Designing a minibinder for a putative pre-16S rRNA nuclease

The target, a putative pre-16S rRNA nuclease from Dehalococcoidia: MALDVGDSRIGVALSDPLEMLASPLTIIKRLNEASDLQSVANLVNEHKAGKLLVGLPLSLSGETGMQAEKVKAFASRLQAALSIPLEMVDERFSTVTAREYMSETGRKKDRFKKDDAIAAAVILQSYLDEASSRQAKMS

The starting binder, 66 residues long: SEELIKKIELTKEEFKDFLDMTNKKIEEAKKMGGSGEELYDYYSMINRRGKKKYTKLIEELEKELQ

Backbone model:
């Protein structure tokens, strides 16, 4: 399961049981931190997620901004509330993947940034693709 | 070796399953019309990337068999 944590919404994506395909799942409308944490925990339990990924919005230079600090704080509280592993992932993977997509289509700029659940799916799929490549090399 | 042959066969089956899943999602998105455009674009991209990934993995494994 992966999260794209924004100020007003959290995009959620889930993989298939074999961890090959990431799909958008839902969007959580943020109310307050306690309610948001509970909403994520409910989805984790409902879908029996084995791991949680949280996208970290970094600049191209890798510097942490105000938004990244908010996301880190939320992820820390979330890890304390969950019994499954939580990993922060660099959203620059998602940006590279989206850029490659736009390069191929040429017509649809920033489309995935408008749908938080698809943005979360891009994060998750990039992670799955990197994990699959690493595992194949370690034969 | 027999282990490498089995790994290639499993990887080819994974590839087929992956394509079946993404193609199904693409067709579902087409049926949604305008509201499915973002999903169509997403799964189409994932399908193309997956083809490149699995093709490379299979080629590399088949070269090791030599």
């Amino acid at each position: 399961m992966a999260l794209d944590v924004g100020d007003s919404r959290i995009g959620v994506a889930l993989s298939d049981p074999l961890e090959m395909l990431a799909s958008p799942l839902t969007i959580i409308k943020r109310l307050n931190e306690a309610s948001d944490l509970q909403s994520v925990a409910n989805l984790v339990n409902e879908h029996k997620a084995g791991k949680l990924l949280v996208g970290l919005p970094l600049s191209l230079s890798g510097e942490t901004g105000m938004q990244a600090e908010k996301v880190k704080a939320f992820a820390s509280r979330l890890q304390a509330a969950l019994s499954i592993p939580l990993e922060m992932v660099d959203e620059r993977f998602s940006t590279v993947t989206a850029r490659e997509y736009m390069s191929e289509t040429g017509r649809k700029k920033d489309r995935f940034k408008k749908d938080d659940a698809i943005a979360a799916a891009v994060i998750l799929q990039s992670y799955l693709d990197e994990a699959s490549s690493r595992q194949a090399k370690m034969s | 070796s027999e282990e490498l042959i089995k790994k290639i066969e499993l990887t080819k089956e994974e590839f087929k399953d992956f394509l079946d899943m993404t193609n199904k999602k693409i067709e579902e998105a087409k049926k949604m019309g305008g509201s499915g455009e973002e999903l169509y674009d997403y799964y189409s991209m994932i399908n193309r990337r997956g083809k490149k990934k699995y093709t490379k993995l299979i080629e590399e494994l088949e070269k090791e068999l030599q």

Two binder helices meet the target. The first lies against a loop carrying target Met20 and Leu21. The second crosses a nonpolar patch formed by target Pro24, Phe112, Ile118, Ala121 and Val122, and also reaches the target's charged Glu104, Arg111 and Asp129.

All structures and effects described here come from computational prediction, not measurement. Each trial makes replacements in the baseline, the best binder so far, and they carry forward only where stated.

Trial 1 combines Lys7→Glu and Glu14→Asn in the first helix with Tyr43→Phe in the second. Lys7 grazes target Ala136 and Ser139, Glu14 rests on target Met20, and Tyr43 touches target Leu21 and hydrogen-bonds to Ser23. Does this variant enhance binding?

No, predicted binding is about the same. Glu7 makes no lasting contact, Asn14 still meets target Met20, and Phe43 lies against target Leu21, Ser23 and Pro24. Ring packing may make up for the lost hydrogen bond.

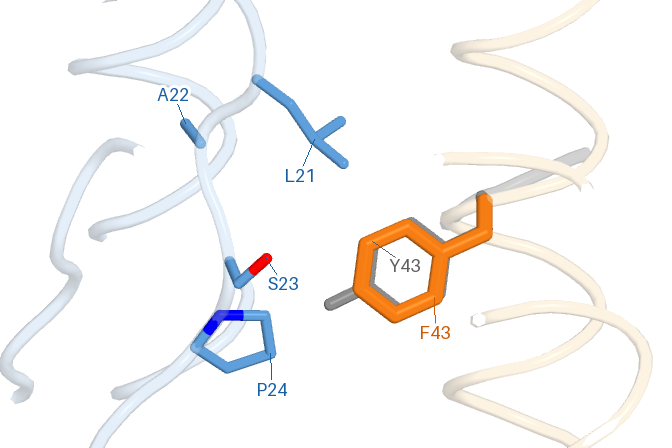
Tyr43→Phe, with the old side chain gray, the new one orange, and target Leu21, Ala22, Ser23 and Pro24 blue. These views use one predicted model apiece and draw its polar contacts as dashes; the text counts only contacts that most of the models share.

Trial 2 makes Lys53→Trp in the second helix, where the lysine forms a salt bridge with target Asp129. Is this variant worth pursuing?

No, it is predicted to bind worse. Trp53 rests on target Ser133, and binder Glu37 and Glu38 lose contact with target Arg111. A neutral ring probably cannot compensate for the missing charge pair.

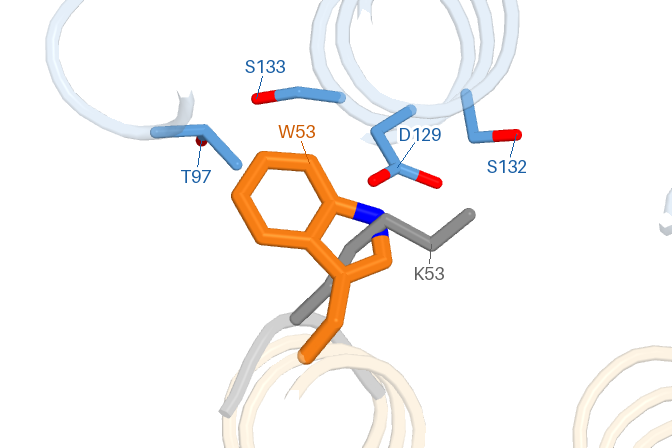
Lys53→Trp beside target Asp129, Ser132 and Ser133.

Trial 3 pairs Glu38→Asp with Tyr42→Val in the second helix. Glu38 touches target Arg111 and sits near the similarly charged Asp115. Tyr42 hydrogen-bonds to the backbone of target Ala22 and Ala121 while nestling against Phe112, Ile118, Ala121 and Val122. Does the variant outperform the baseline?

No, they are predicted to perform alike. Asp38 forms a salt bridge with target Arg111, and Val42 touches target Pro24 and Ile118. The binder shifts, giving up some first-helix packing while its Tyr43 gains a hydrogen bond to the backbone of target Pro24. This rearrangement may offset the loss of Tyr42.

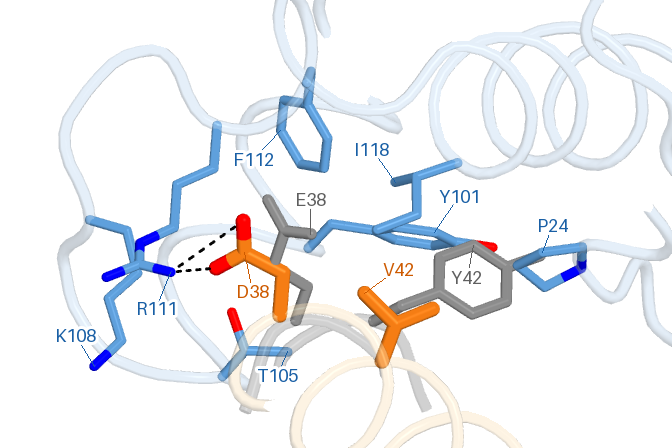
Tyr42→Val and Glu38→Asp with target Pro24, Arg111, Phe112 and Ile118.

Trial 4 makes Glu38→Phe and Tyr42→Phe, changing the same glutamate beside target Arg111 and the same tyrosine bonded to the target backbone. Is this an improvement or a regression?

A large predicted regression, with no reliable placement of the binder. Losing the hydroxyl at 42 or adding a bulky ring at 38 could be responsible, but the trial cannot separate them.

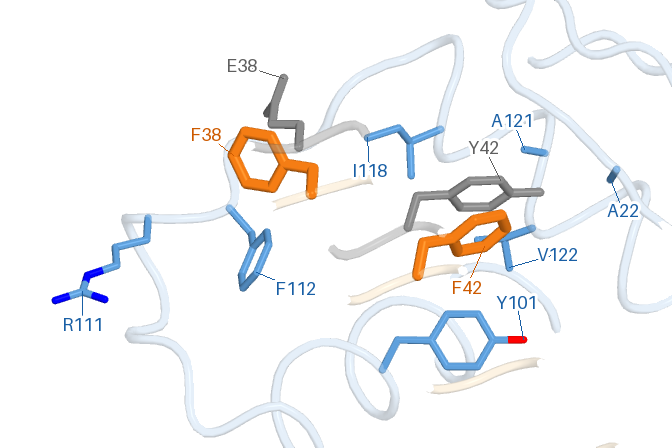
Tyr42→Phe and Glu38→Phe with target Ala22, Arg111, Ile118 and Ala121.

Trial 5 makes Asp17→Ile in the first helix, where the aspartate only brushes target Met20. Does this make a better binder?

Yes, it does in the prediction, and Ile17 enters the baseline. It packs against target Met20, probably because a branched hydrocarbon suits methionine better than a carboxylate does. The gain comes despite lost second-helix contacts with target Arg111.

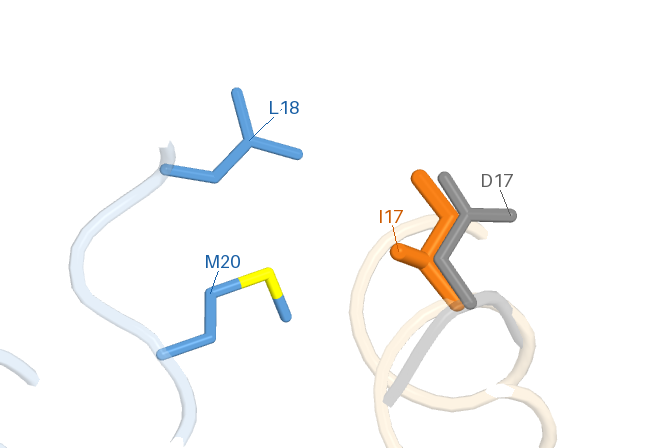
Asp17→Ile beside target Leu18 and Met20.

Trial 6 combines Glu13→Lys, Met21→Glu and Leu39→Tyr. In the first helix, Glu13 has no lasting contact, while Met21 lies against target Asp16, Met20 and Leu21. In the second, Leu39 covers target Pro24 and Ile118. Does this variant enhance binding?

No, it reduces predicted binding. Binder Glu21 merely grazes target Leu21, and Tyr39 keeps target Pro24 but loses Ile118. Poorer nonpolar packing at either position is a plausible cause.

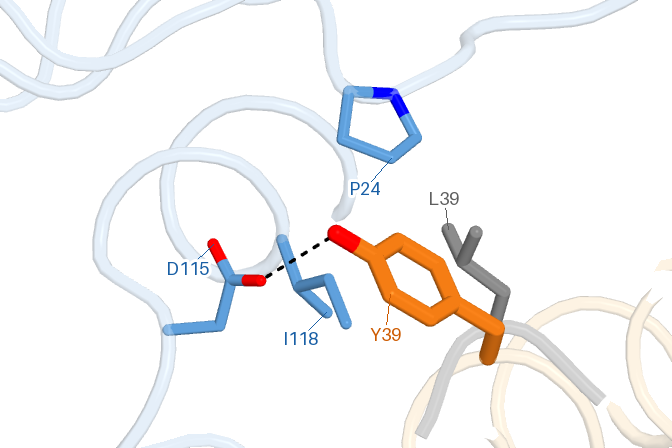
Leu39→Tyr with target Pro24, Asp115 and Ile118.

Trial 7 makes Glu38→Asn and Arg48→Lys in the second helix. Glu38 sits near the negative target Asp115, and Arg48 forms a salt bridge with target Glu104. Is the variant worth pursuing?

Not for binding, which is predicted to be essentially unchanged. Asn38 skims target Arg111, Phe112 and Ile118, Lys48 hardly reaches target Glu104, and binder Asp41 regains its salt bridge with target Arg111. Gains and losses may cancel.

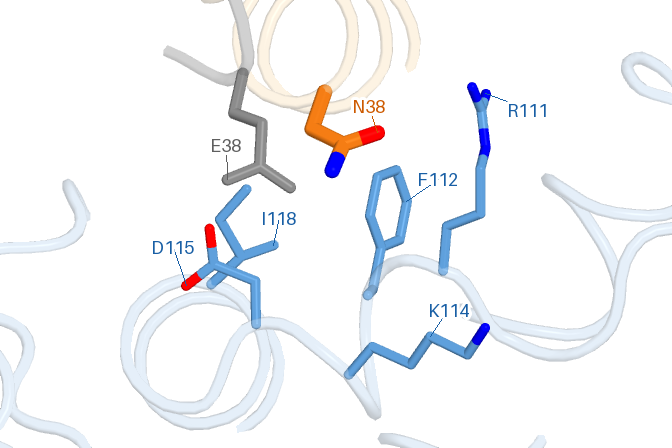
Glu38→Asn with target Arg111, Phe112, Asp115 and Ile118.

Trial 8 makes Tyr42→Ser alone. The baseline tyrosine bonds to the target backbone and contacts target Pro24, Ile118, Ala121 and Val122. Does serine outperform it?

No, it is predicted to underperform badly, and no dependable bound arrangement emerges. Serine is probably too short to make the same hydrogen bonds, and it also lacks the nonpolar surface that valine offers.

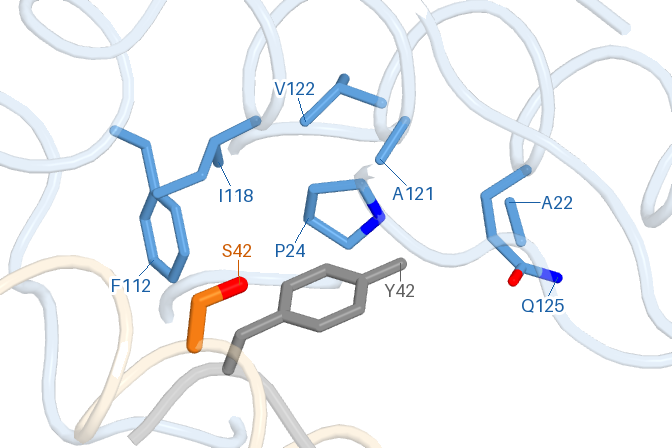
Tyr42→Ser with target Ala22, Ile118, Ala121 and Val122.

Trial 9 changes the first helix with Lys7→Glu, Glu14→Tyr and Lys25→Leu. Lys7 now hydrogen-bonds to the backbone of target Ala136 and touches Ser139. Glu14 brushes target Met20, and Lys25 brushes target Leu21 and Ser23. Is this an improvement or a regression?

A predicted regression. Tyr14 settles on target Met20, Leu25 remains peripheral, and Glu7 lacks the hydrogen bond. Other contacts are gained, and Glu7 also appears in the neutral first trial, so the cause is unclear.

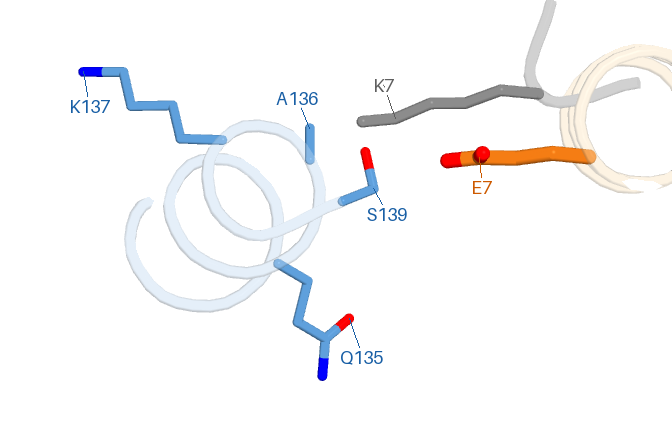
Lys7→Glu beside target Ala136, Lys137 and Ser139.

Trial 10 makes Phe18→Asn, replacing a first-helix ring that rests on target Met20. Does this make a better binder?

No, the prediction is a worse one. Asn18 scarcely reaches target Met20, suggesting that a small polar group cannot cover the methionine as the ring does.

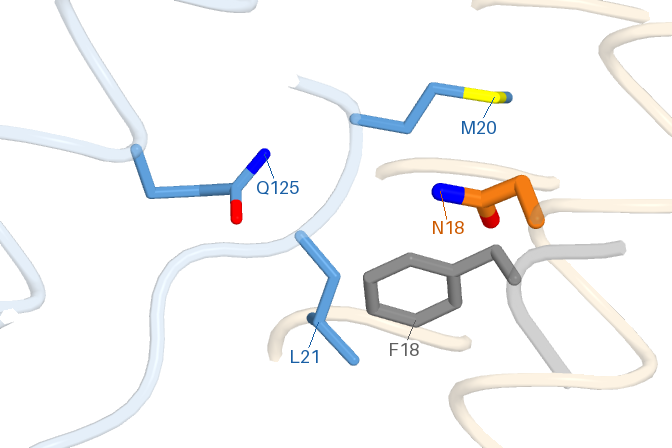
Phe18→Asn with target Met20, Leu21 and Gln125.

Trial 11 combines Phe18→Pro, Met45→Ile and Arg48→Leu. Phe18 covers target Met20, while in the second helix Met45 grazes target Glu104 and Arg48 pairs with its charge. Does this variant enhance binding?

No, predicted binding falls sharply, and the binder's position becomes uncertain. Proline may disrupt the first helix, although the other replacements could contribute.

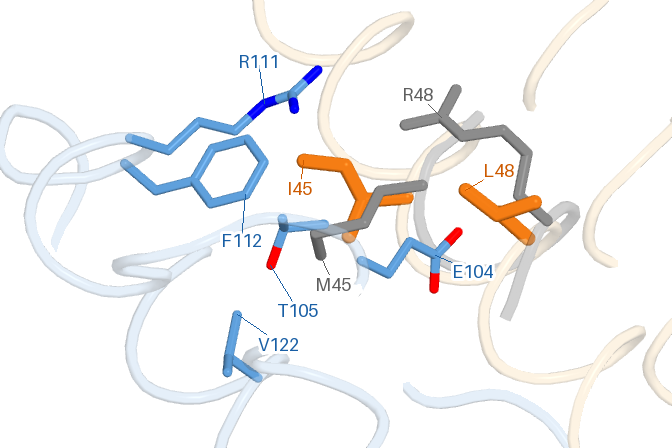
Met45→Ile and Arg48→Leu, laid onto the earlier design's pose, with target Glu104, Thr105 and Phe112.

Trial 12 makes Ile46→Val and Lys53→Arg in the second helix. Ile46 touches target Gln125, and Lys53 forms a salt bridge with target Asp129. Is the variant worth pursuing?

Yes, it is predicted to bind better, and both replacements join the baseline. The old contacts survive, and Arg53 adds a hydrogen bond to target Ser132. Binder Arg49 also pairs with target Glu100, and binder Leu57 reaches target Lys137. Arginine's broad charged group may help by serving neighboring partners, though neither replacement is tested alone.

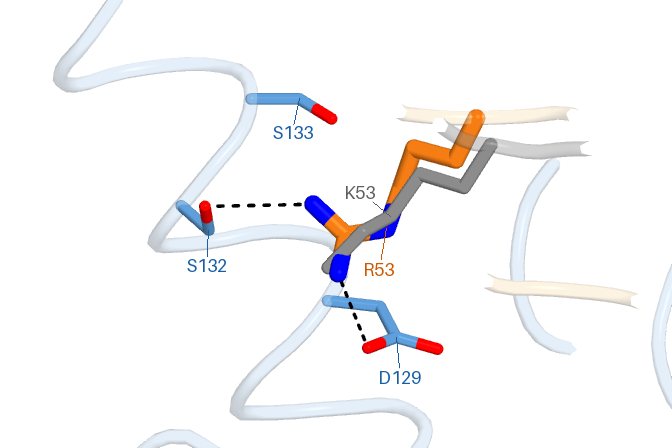
Lys53→Arg beside target Asp129, Ser132 and Ser133.

Trial 13 combines Thr11→Lys, Tyr42→Phe and Arg49→Thr. Thr11, in the first helix, grazes target Ala136. Tyr42 bonds to the target backbone, and Arg49 touches target Tyr101 and forms salt bridges with Glu100 and Glu104. Does the variant outperform the baseline?

No, it is predicted to underperform. Lys11 and Thr49 make only glancing contacts, while Phe42 occupies the nonpolar patch without hydrogen bonds. The lost polar interactions at 42, 49 or both are the likely cost.

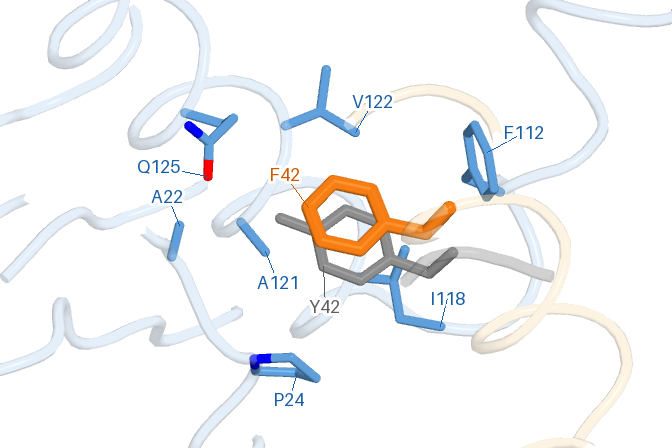
Tyr42→Phe with target Ala22, Phe112, Ile118, Ala121 and Val122.

Trial 14 makes Glu38→Leu, Arg48→Ala and Leu57→Met along the second helix. Glu38 lies near target Asp115, Arg48 pairs with target Glu104, and Leu57 touches target Ala136 and Lys137. Is this an improvement or a regression?

A predicted improvement, and all three carry forward. Leu38 fits against target Arg111, Phe112 and Ile118, Ala48 brushes target Tyr101, and Met57 keeps target Ala136. Binder Glu37 and Lys52 gain salt bridges with target Arg111 and Glu104, respectively. Trading charge repulsion for packing at 38 is a plausible contributor, but its share is unknown.

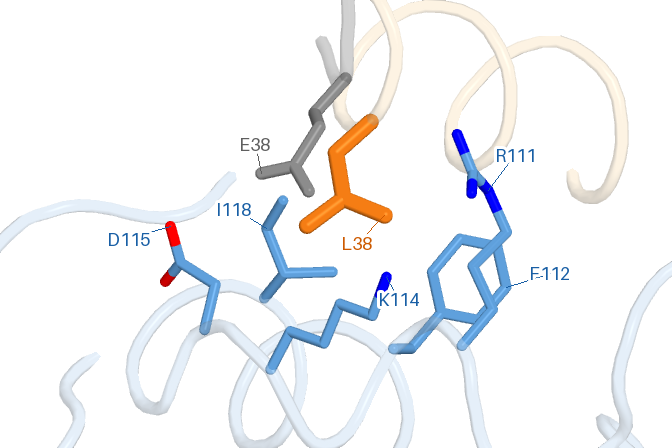
Glu38→Leu with target Arg111, Phe112, Asp115 and Ile118.

Trial 15 combines Phe18→Glu, Lys52→Ala and Met57→Thr. Phe18 rests on target Met20, Lys52 pairs with target Glu104, and Met57 touches target Ala136. Do these make a better binder?

No, the prediction is a far worse one. Glu18 still meets target Met20 but brings negative charge near Asp129. Ala52 loses the salt bridge, Thr57 makes little contact, and binder Met21 and Thr22 lose their packing against target Leu21. Repulsion and lost contacts probably add up.

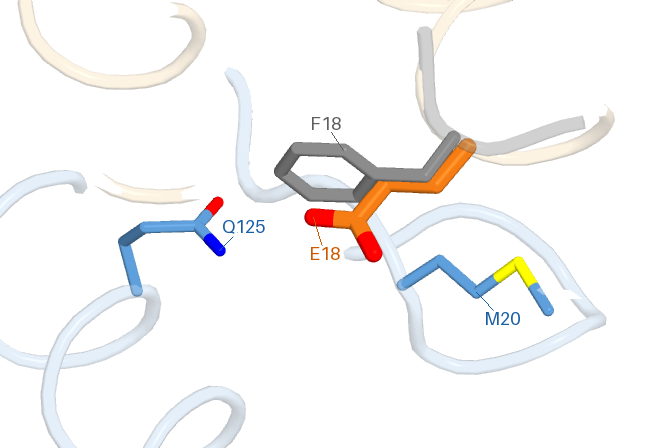
Phe18→Glu beside target Met20 and Gln125.

Trial 16 makes Phe18→Val, Tyr42→His and Lys52→Glu. Phe18 covers target Met20, Tyr42 fills the nonpolar patch and bonds to target Ala22 and Ala121, and Lys52 pairs with target Glu104. Does this variant enhance binding?

No, it greatly reduces predicted binding. Val18 retains target Met20. His42 keeps the bond to target Ala22 but loses the bond to Ala121 and the contact with Ile118, while Glu52 has no stable partner. A poorer fit at 42 and the reversed charge at 52 may both matter.

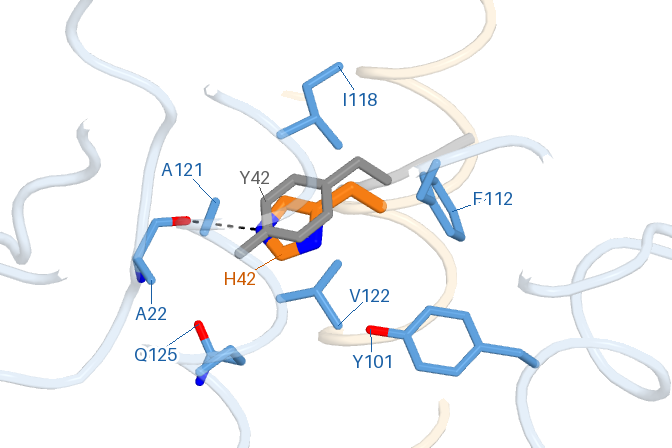
Tyr42→His with target Ala22, Phe112, Ala121, Val122 and Gln125.

Trial 17 makes Leu38→Tyr, where the leucine lies against target Arg111, Phe112 and Ile118. Is this variant worth pursuing?

No, it is expected to bind worse. Tyr38 retains only target Arg111, suggesting that a long, rigid ring fits this spot less well than leucine.

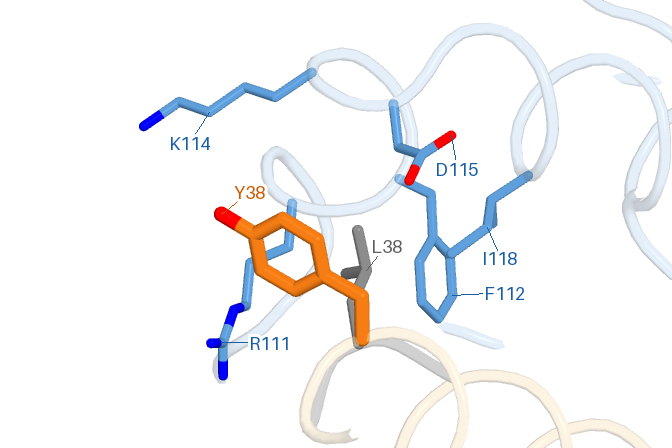
Leu38→Tyr with target Arg111, Phe112 and Ile118.

The best design is the one from trial 14, carrying Asp17→Ile, Glu38→Leu, Ile46→Val, Arg48→Ala, Lys53→Arg and Leu57→Met. Its interface is modelled with confidence, and it is predicted to bind far better than the starting binder.

Its sequence: SEELIKKIELTKEEFKIFLDMTNKKIEEAKKMGGSGELLYDYYSMVNARGKKRYTKMIEELEKELQ

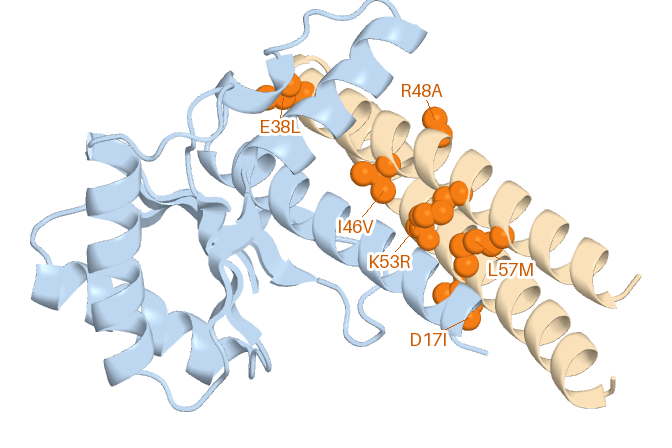
The whole final complex, with the target pale blue, the binder pale orange and side chains that differ from the start as orange spheres.

For this target, the predictions favor a nonpolar center with complementary charges around it. On the binder's first helix, that means Ile17, Phe18 and Met21 covering target Met20. On the second, it means leucines at 38 and 39 against target Ile118, and a tyrosine at 42 that combines ring packing with hydrogen bonds to the target backbone. Valine at 42 holds level in one variant, alongside Asp38 and a shifted pose.

Around that center, the favored design sets binder Glu37 and Asp41 against target Arg111, binder Lys52 against target Glu104, and binder Arg53 against target Asp129 and Ser132. The binder's Arg48 and the hydroxyl of its Tyr43 appear dispensable. Single replacements argue against small polar residues at binder positions 18 and 42 and bulky rings at 38 and 53. With less certainty, the combined trials also disfavor proline at 18, phenylalanine or histidine at 42, and negative charge at 18, 21 or 52.